# Substitutions in a nanobody against a DUF3127 domain-containing protein

The target was a DUF3127 domain-containing protein from Bacteroidales.

Target sequence: MEIKGRIIHVLPLQEGVSKAGNPWKKQEYVLETEEQYPRKVCFNLFGDKVDQYPAAIGDDVTVSFDLESREFNGRWYTDVRAWKIEKSAPAAQAVPDMPPMPNDIPPFPPAPAAPDLAPSSTDDLPF

Starting nanobody (numbered sequentially, not by an antibody scheme): QVQLQESGGGLVQAGGSLRLSCAASGTLSSSFIEGWYRQAPGKERELVAGIDFFGDTEYADSVKSRFTISRDNAKNTVYLQMNSLKPEDTAVYYCAAWDIFYEDLDYWGQGTQVTVSS

The predicted pose of the binder on its target:
């Protein structure tokens, strides 16, 4: 699956060493689509792909991804799992305005009973 | 790197109560589950309880109705309230956090001893 947009957030890198002693890392990004009614998509890169496909705020990208869902006690989580990021030349005429970033990367939302998604989103776009 | 630190273990009589705490030194992604494992001597480490980002909880059958997991987001701390303790609950209790999609992405505390005397 592919999606086009502009990177508007680079979330904090998650990294550590597993119980088995293997180093790991995961990098999350938020892109905004170049539609009449823009949508935001949070996706991640895992492991070596984090280093293979670096991206920065303002990059115009095409992201190749897979979807996987998992359940925890009746709640379904969906992972937007990127495996490639292709950068394009900036298309200033095709992207009239990038909205100002209202916040820095939001802190990890520790709330156990958030009514919606993480509180990092300030835009209530209909789906 | 996130570090997890347990506290609150100790010796307690059967039928008693104990509350474990796990403080995290940093922020976890919303895809992480936080929880408790335990390991008794000569046994495999087993899941006791887990809590997800939205506050949904899961318990091992052996502790269901006696143990309650909760989280205080302001203190970045997860709790395990253990009631009606039995000698078979004697174990080292480990705080853990693991990613729901990438199970190898985990953090572990050092463990705290809980001993339940008859």

All structures and binding effects here came from a prediction model, so they were educated guesses rather than measurements.

## CDR2 and the target's Phe72

The first mutant combined F54Y and D56N. In CDR2, Phe54 had rested against target Arg75 and Tyr77, while Asp56 touched target Phe72 and formed a salt bridge with Arg75. The mutant was predicted to bind better and became the baseline, the design on which further substitutions were made. Tyr54 kept the packing, and in a shifted pose Asn56 hydrogen-bonded to the target backbone at Phe72 and Asn73. An amide can donate hydrogen bonds where a carboxylate cannot, which may have helped, though neither substitution was tested alone.

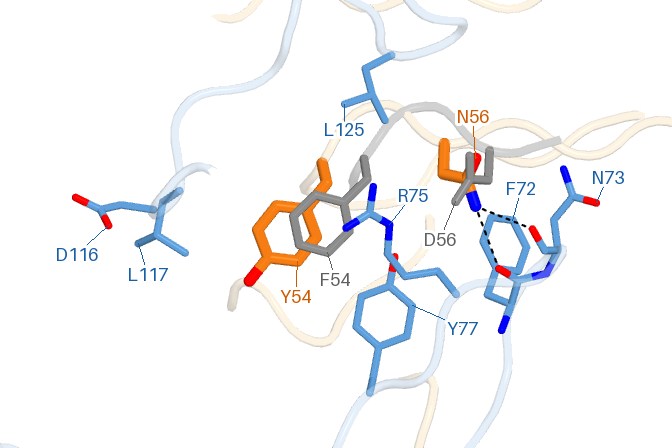
F54Y and D56N near target Phe72, Asn73, Arg75 and Tyr77, with old side chains gray, new ones orange and target residues blue. Throughout, dashed lines are the polar contacts of just the one model drawn; the text counts only contacts that most of the models share.

Next came I33M, in CDR1 against target Phe72, and D104E, at a CDR3 residue that only grazed target Ser18 and Trp24. Predicted binding was weaker. Met33 still met Phe72 and Glu104 remained peripheral, while the binder moved and lost Asn56's backbone bonds. The contacts offered no clear reason to blame either substitution.

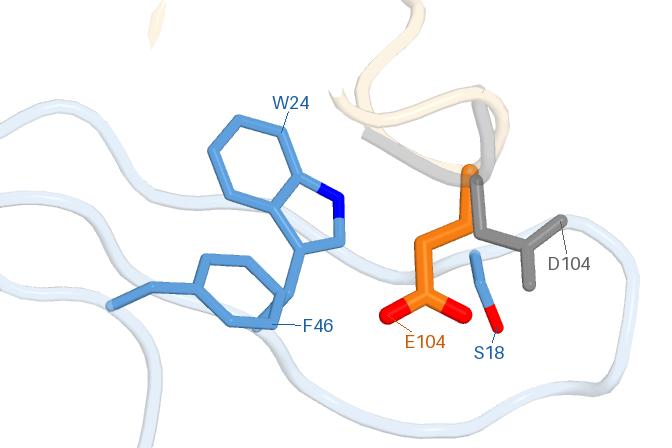
D104E near target Ser18, Trp24 and Phe46.

## CDR1 and the aromatic residues of CDR3

L28Y and S31R altered CDR1, where Leu28 had brushed target Gln14 and Ser31 had hydrogen-bonded to target Lys26. The pair was expected to reduce affinity. Tyr28 added little. Arg31 reached target Tyr77 and Asp79 but brought a positive charge close to Lys26, and the binder's Ser29 let go of Gln14. Repulsion and a displaced loop probably outweighed the new salt bridge.

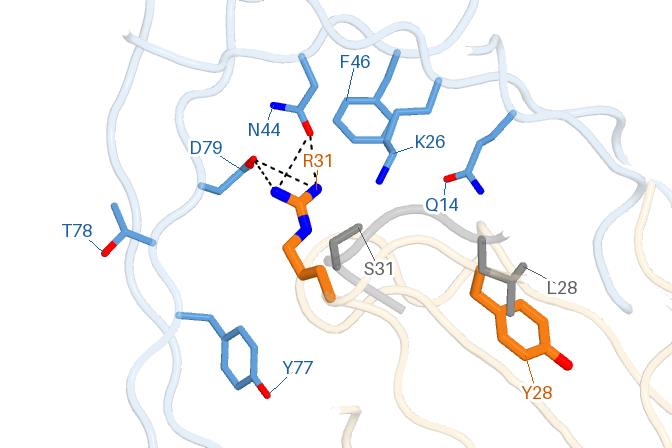
S31R and L28Y with target Gln14, Lys26, Tyr77 and Asp79.

S31K replaced the same serine, alongside Y102F in CDR3. Tyr102 had packed against target Lys26, Phe46 and Arg81 and hydrogen-bonded to Asn44, Asp79 and Arg81. This mutant was less likely to bind, by the model. Phe102 kept the packing without the hydrogen bonds. Lys31 paired with target Asp79, but CDR1 again lost bonds to target Gln14, hinting that long side chains at 31 unsettled the loop.

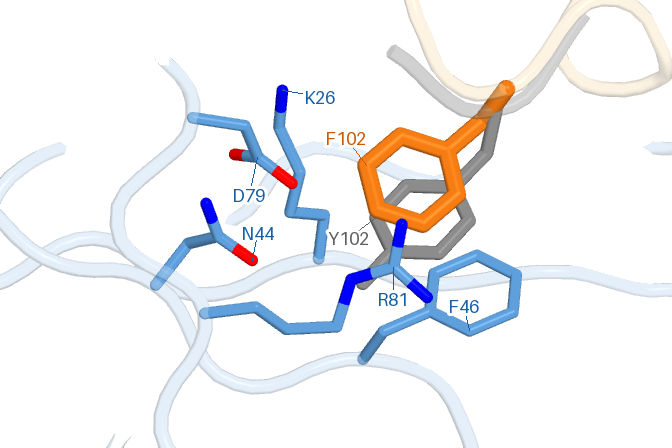
Y102F among target Lys26, Asn44, Phe46, Asp79 and Arg81.

L28W, S31D and Y102D revisited those positions, joined by L105I at a CDR3 leucine lying against target Trp24, Lys26 and Phe46. Predicted binding was far weaker. Trp28 found no stable partner, Ile105 lost Lys26, and CDR1 slipped from target Gln14. Asp102 gained salt bridges to target Lys26 and Arg81, but Asp31 sat near the target's acidic Glu28 and Asp79. With both charges so close, position 31 seemed better suited to a neutral residue.

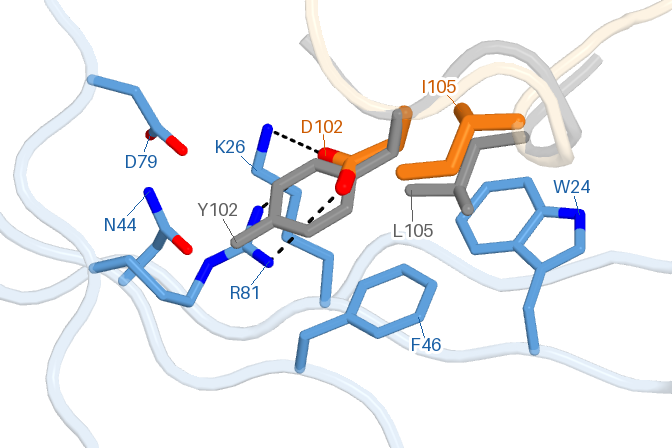
Y102D and L105I with target Trp24, Lys26, Phe46 and Arg81.

Another mutant carried the reversion Y54F, plus F101A and Y107T in CDR3. Tyr54 had lain against target Arg75 and Tyr77, Phe101 had spanned target Ser69, Arg70 and Tyr77 through Asp79, and Tyr107 had contacted target Glu15 and Trp24. It was predicted to bind worse. Phe54 kept only Tyr77, Ala101 was left with Asp79 and a backbone bond to Arg81, and Thr107 made no lasting contact. Lost aromatic surface was the likely cost.

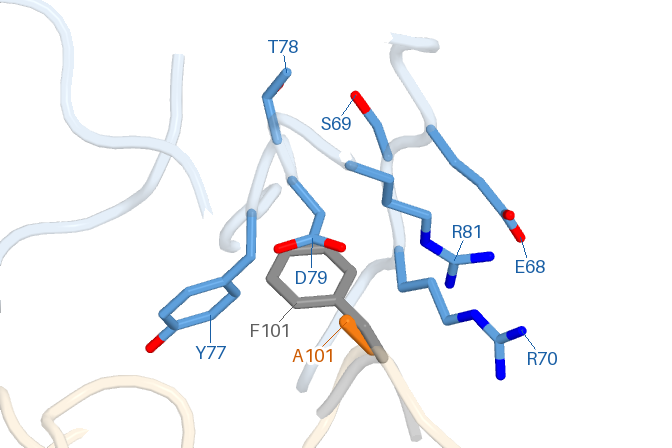
F101A with target Ser69, Arg70, Tyr77, Thr78 and Asp79.

## The CDR2 strands and the edges of the site

F32Y, G50Y, I51T and N56T went in together. Phe32 had leaned on target Trp24, Gly50 and Ile51 had scarcely reached target Phe72, and Asn56 had bonded to the target backbone there. The set was expected to lower affinity. Tyr50 gained contacts with target Phe72 and Asn73, but the other new residues made little or no contact, and the binder's Asp52 and Thr57 lost interactions. A ring in place of glycine may have pushed CDR2 out of position.

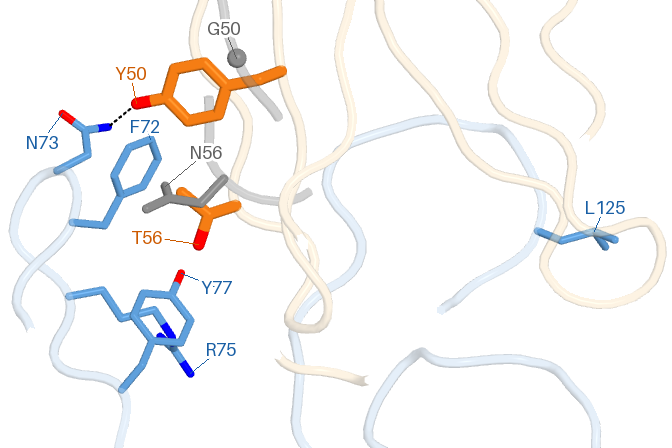
N56T and G50Y near target Phe72, Asn73 and Arg75.

S29N and D106S addressed opposite loops. Ser29 in CDR1 had hydrogen-bonded to target Gln14 and Glu28, and Asp106 in CDR3 to the backbone of target Lys19. The model rated this mutant less likely to bind. Asn29 held Glu28 but lost Gln14, and Ser106 no longer bonded to Lys19. Both changes plausibly loosened the edge of the interface.

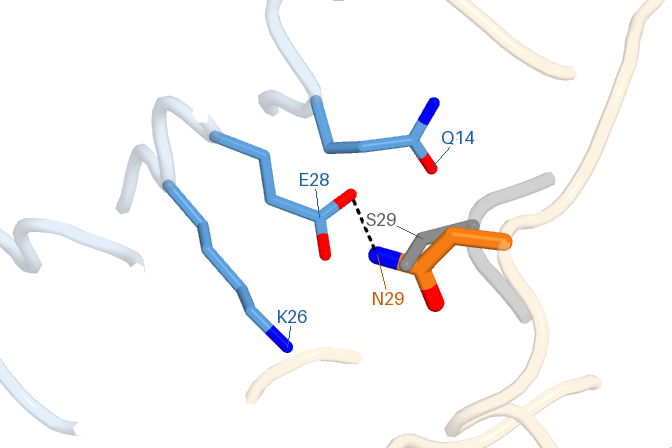
S29N with target Gln14, Lys26 and Glu28.

G50I and G55L replaced CDR2 glycines with little or no target contact. They came with I100W, at a residue touching target Tyr77, and L105Q, at the leucine against target Trp24 and Phe46. The mutant was predicted to bind much worse, and the model could not place it reliably. There were thus no contacts to interpret, although replacing glycines can strain a loop.

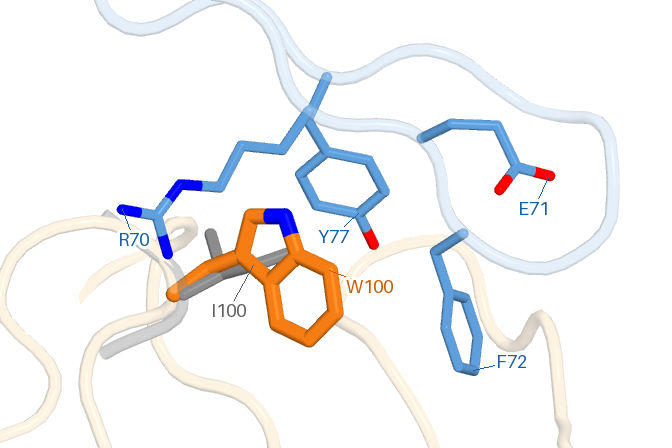
I100W with target Arg70, Phe72 and Tyr77.

F32Y returned, beside target Trp24, with G50M, D52L and D106L. Gly50 had skirted target Phe72, Asp52 had packed there and hydrogen-bonded to target Tyr77, and Asp106 had held the backbone of target Lys19. A large drop in affinity was expected. Met50 and Leu52 packed against Phe72, but Tyr32 and Leu106 hardly touched the target, and CDR1 lost contacts with Gln14. Leucine side chains cannot hydrogen-bond, so the extra hydrophobic surface probably failed to repay the lost polar anchors.

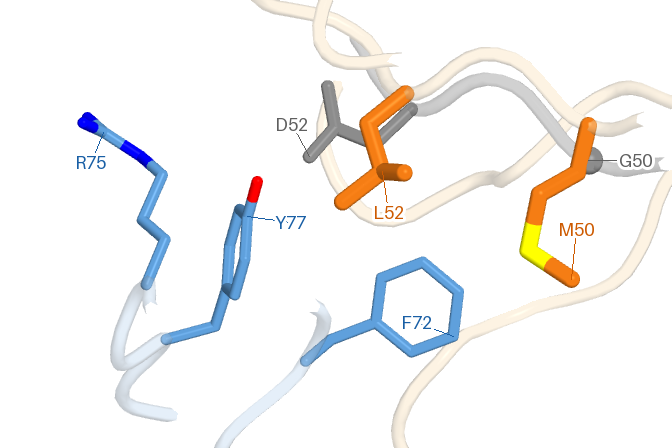
D52L and G50M near target Phe72, Arg75 and Tyr77.

## The target's Trp24 and Arg75 patches

E58I changed a CDR2 residue lying against target Phe72 and Asn73. It was combined with D104E, L105M and D106E, where Asp104 had grazed target Trp24, Leu105 had packed against Trp24, Lys26 and Phe46, and Asp106 had bonded to Lys19. Predicted binding was stronger, and the baseline took on all four. Ile58 and Met105 kept their predecessors' partners. Glu104 now packed against Trp24 and Phe46 and made a backbone bond with Trp24, while Glu106 added packing on Lys19.

Longer side chains in CDR3 and a hydrophobic neighbor for target Phe72 may both have helped. D104E had also appeared in a mutant predicted to be weaker, so context evidently mattered. Asn56's backbone bonds were lost again, suggesting they were dispensable.

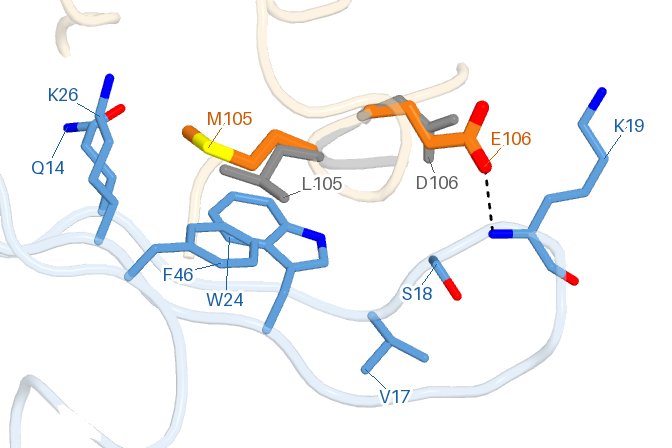
L105M and D106E with target Lys19, Trp24, Lys26 and Phe46.

G50T, F53L and Y54E all fell in CDR2. Gly50 and Phe53 had lightly touched target Phe72 and Tyr77, respectively, while Tyr54 had packed against target Arg75 and Tyr77 and hydrogen-bonded to Arg75. The mutant was predicted to bind worse. Thr50 reached Phe72 and Glu54 formed a salt bridge with Arg75, but positions 52 to 54 lost their packing. Charge pairing seemed a poor replacement for the rings.

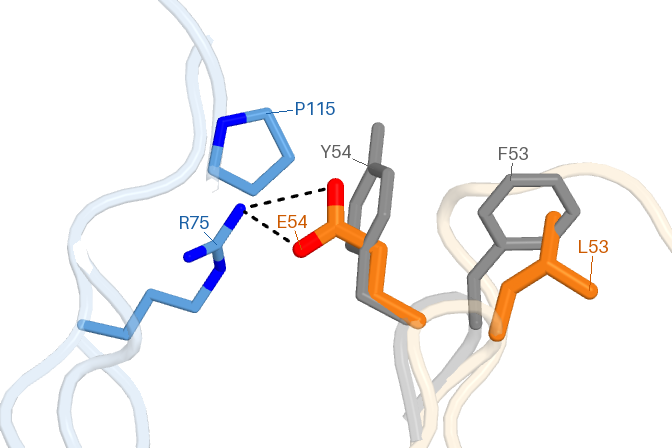
Y54E and F53L near target Arg75, with the old binder laid onto the new pose.

The next combination was F32V, N56D, I58L and E106I. Phe32 was by now only loosely near target Gln14 and Trp24, Asn56 and Ile58 lay against target Phe72, and Glu106 held target Lys19. It was far less likely to bind, by the model. Val32 lost contact, Asp56 regained its salt bridge to target Arg75, Leu58 lost Asn73, and Ile106 moved to Ser18 and Trp24. Losing the Lys19 anchor may have contributed, as could weakened contacts with target Lys26.

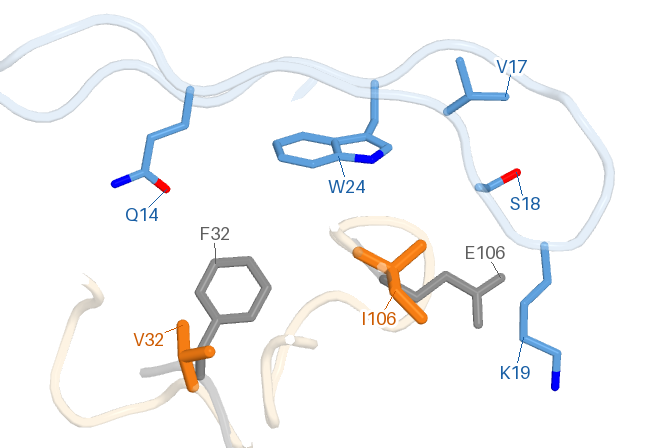
E106I and F32V with target Gln14, Ser18, Lys19 and Trp24.

## Around the target's Arg70, Tyr77 and Lys26

F101Y and Y102I changed the CDR3 aromatics, which had covered target Arg70 and Tyr77 through Asp79, and the polar pocket beside target Phe46, respectively. Predicted binding was about the same, and the baseline was kept. Tyr101 retained most packing and hydrogen-bonded to the backbone of target Thr78, while Ile102 touched only Phe46 and Arg81. Either the changes offset each other, or Tyr102's hydrogen bonds mattered less than they appeared to.

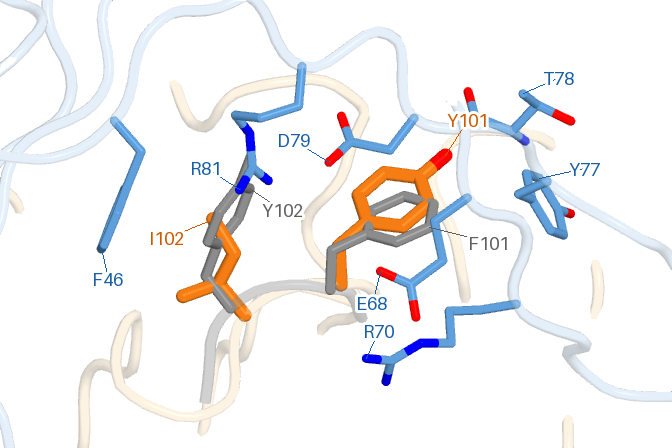
F101Y and Y102I with target Phe46, Arg70, Thr78, Asp79 and Arg81.

F101L altered the same phenylalanine, this time with T27N at a CDR1 residue whose backbone bonded to target Gln14. The pair was expected to reduce affinity. Asn27 disengaged, Leu101 lost target Ser69 and Thr78, and the binder's backbone bonds to Arg70 disappeared. Like the alanine result, this suggested that position 101 benefited from a broad ring.

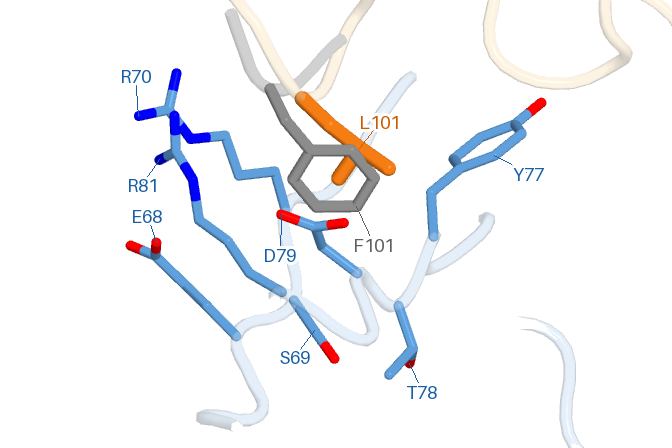
F101L with target Ser69, Arg70, Tyr77, Thr78 and Asp79.

S31W, D52I, Y54D and M105D spanned all the CDRs. Ser31 had bonded to target Lys26, Asp52 to Tyr77 and Tyr54 to Arg75, while Met105 had packed against target Trp24, Lys26 and Phe46. Predicted binding was much weaker, despite many new contacts. Trp31 reached target Tyr77 through Asp79, and Asp54 and Asp105 formed salt bridges with Arg75 and Lys26. However, Ile52 lost the Tyr77 hydrogen bond and Asp105 lost Phe46. Burying a carboxylate beside Trp24 was probably costly.

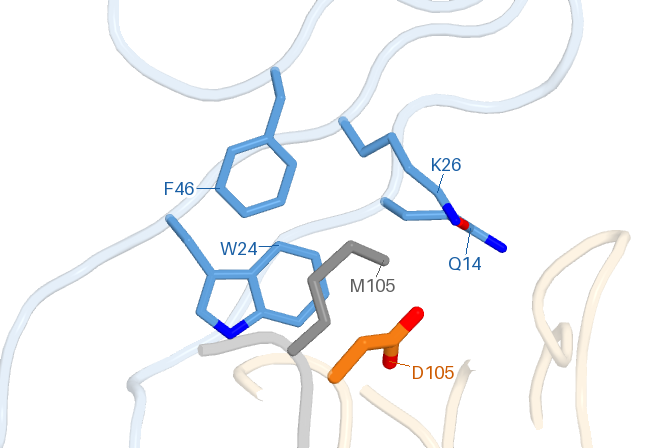
M105D with target Trp24, Lys26 and Phe46.

I33M was tried again, at the isoleucine against target Phe72, with W98L and E103D at CDR3 positions that had no consistent target contact in the baseline. This mutant was expected to enhance affinity and became the new baseline. Met33 kept Phe72, Leu98 stayed clear of the target, Asp103 formed a salt bridge with target Arg70, and the binder's Ser29 bonded to target Lys26 and Glu28. The shorter acid may have held its charge better, and Leu98 may have acted through loop shape, but neither was isolated.

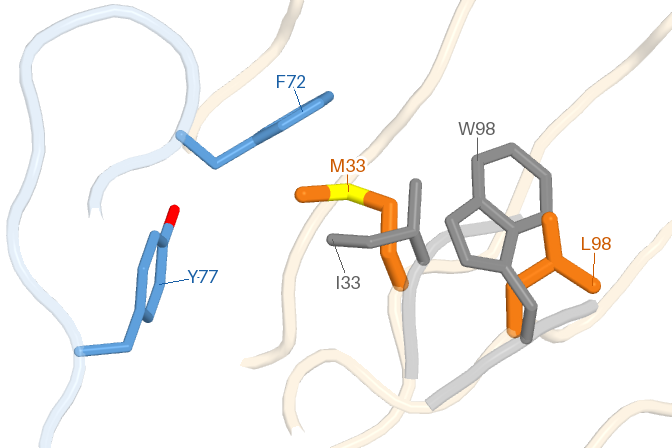
I33M and W98L with target Phe72 and Tyr77.

T27I and S29Y replaced CDR1 residues bonded to target Gln14, with Ser29 also holding Lys26 and Glu28. They came with I58E, against target Phe72 and Asn73, and Y107H, at a tyrosine contacting target Glu15 and Trp24. The mutant was predicted to bind far worse. Ile27 left Gln14, Tyr29 kept only packing there, Glu58 lost Asn73, and His107 lost the Glu15 bond. Dismantling CDR1's polar network was a likely contributor.

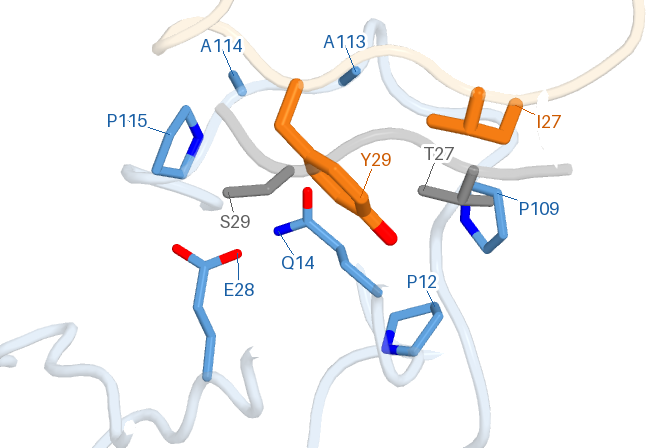
S29Y and T27I near target Pro12, Gln14 and Glu28.

## What this target wants from a binder

The best design carried I33M, F54Y, D56N, E58I, W98L, E103D, D104E, L105M and D106E. It was predicted to bind far better than the starting nanobody, with a confidently modelled interface.

Final sequence: QVQLQESGGGLVQAGGSLRLSCAASGTLSSSFMEGWYRQAPGKERELVAGIDFYGNTIYADSVKSRFTISRDNAKNTVYLQMNSLKPEDTAVYYCAALDIFYDEMEYWGQGTQVTVSS

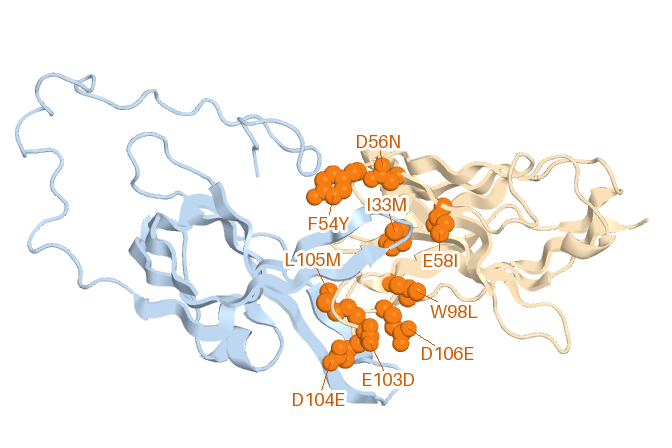
The final complex, with the target pale blue, the binder pale orange and side chains that differ from the start as orange spheres.

Most evidence came from combined substitutions, so individual preferences remained inferences. In CDR3, the predictions favored an aromatic at 101 over target Arg70 and Tyr77, a bulky uncharged residue at 102, and a flexible hydrophobe at 105 against target Trp24 and Phe46. Around these sat acids: Asp99 at target Lys26, Asp103 at Arg70, Glu104 at Trp24 and Glu106 at Lys19. Tyr107 bridged target Glu15 and Trp24.

In CDR1, they favored small, neutral, polar residues at 27, 29 and 31, facing target Gln14, Lys26 and Glu28. Near target Phe72, Arg75 and Tyr77, they favored hydrophobes at 33 and 58, Asp52, Tyr54 and Asn56.

The predictions disfavored charge or bulk at 31, replacing Gly50, hydrophobes at 52 or 106, and trading packing at 54 or 105 for a salt bridge.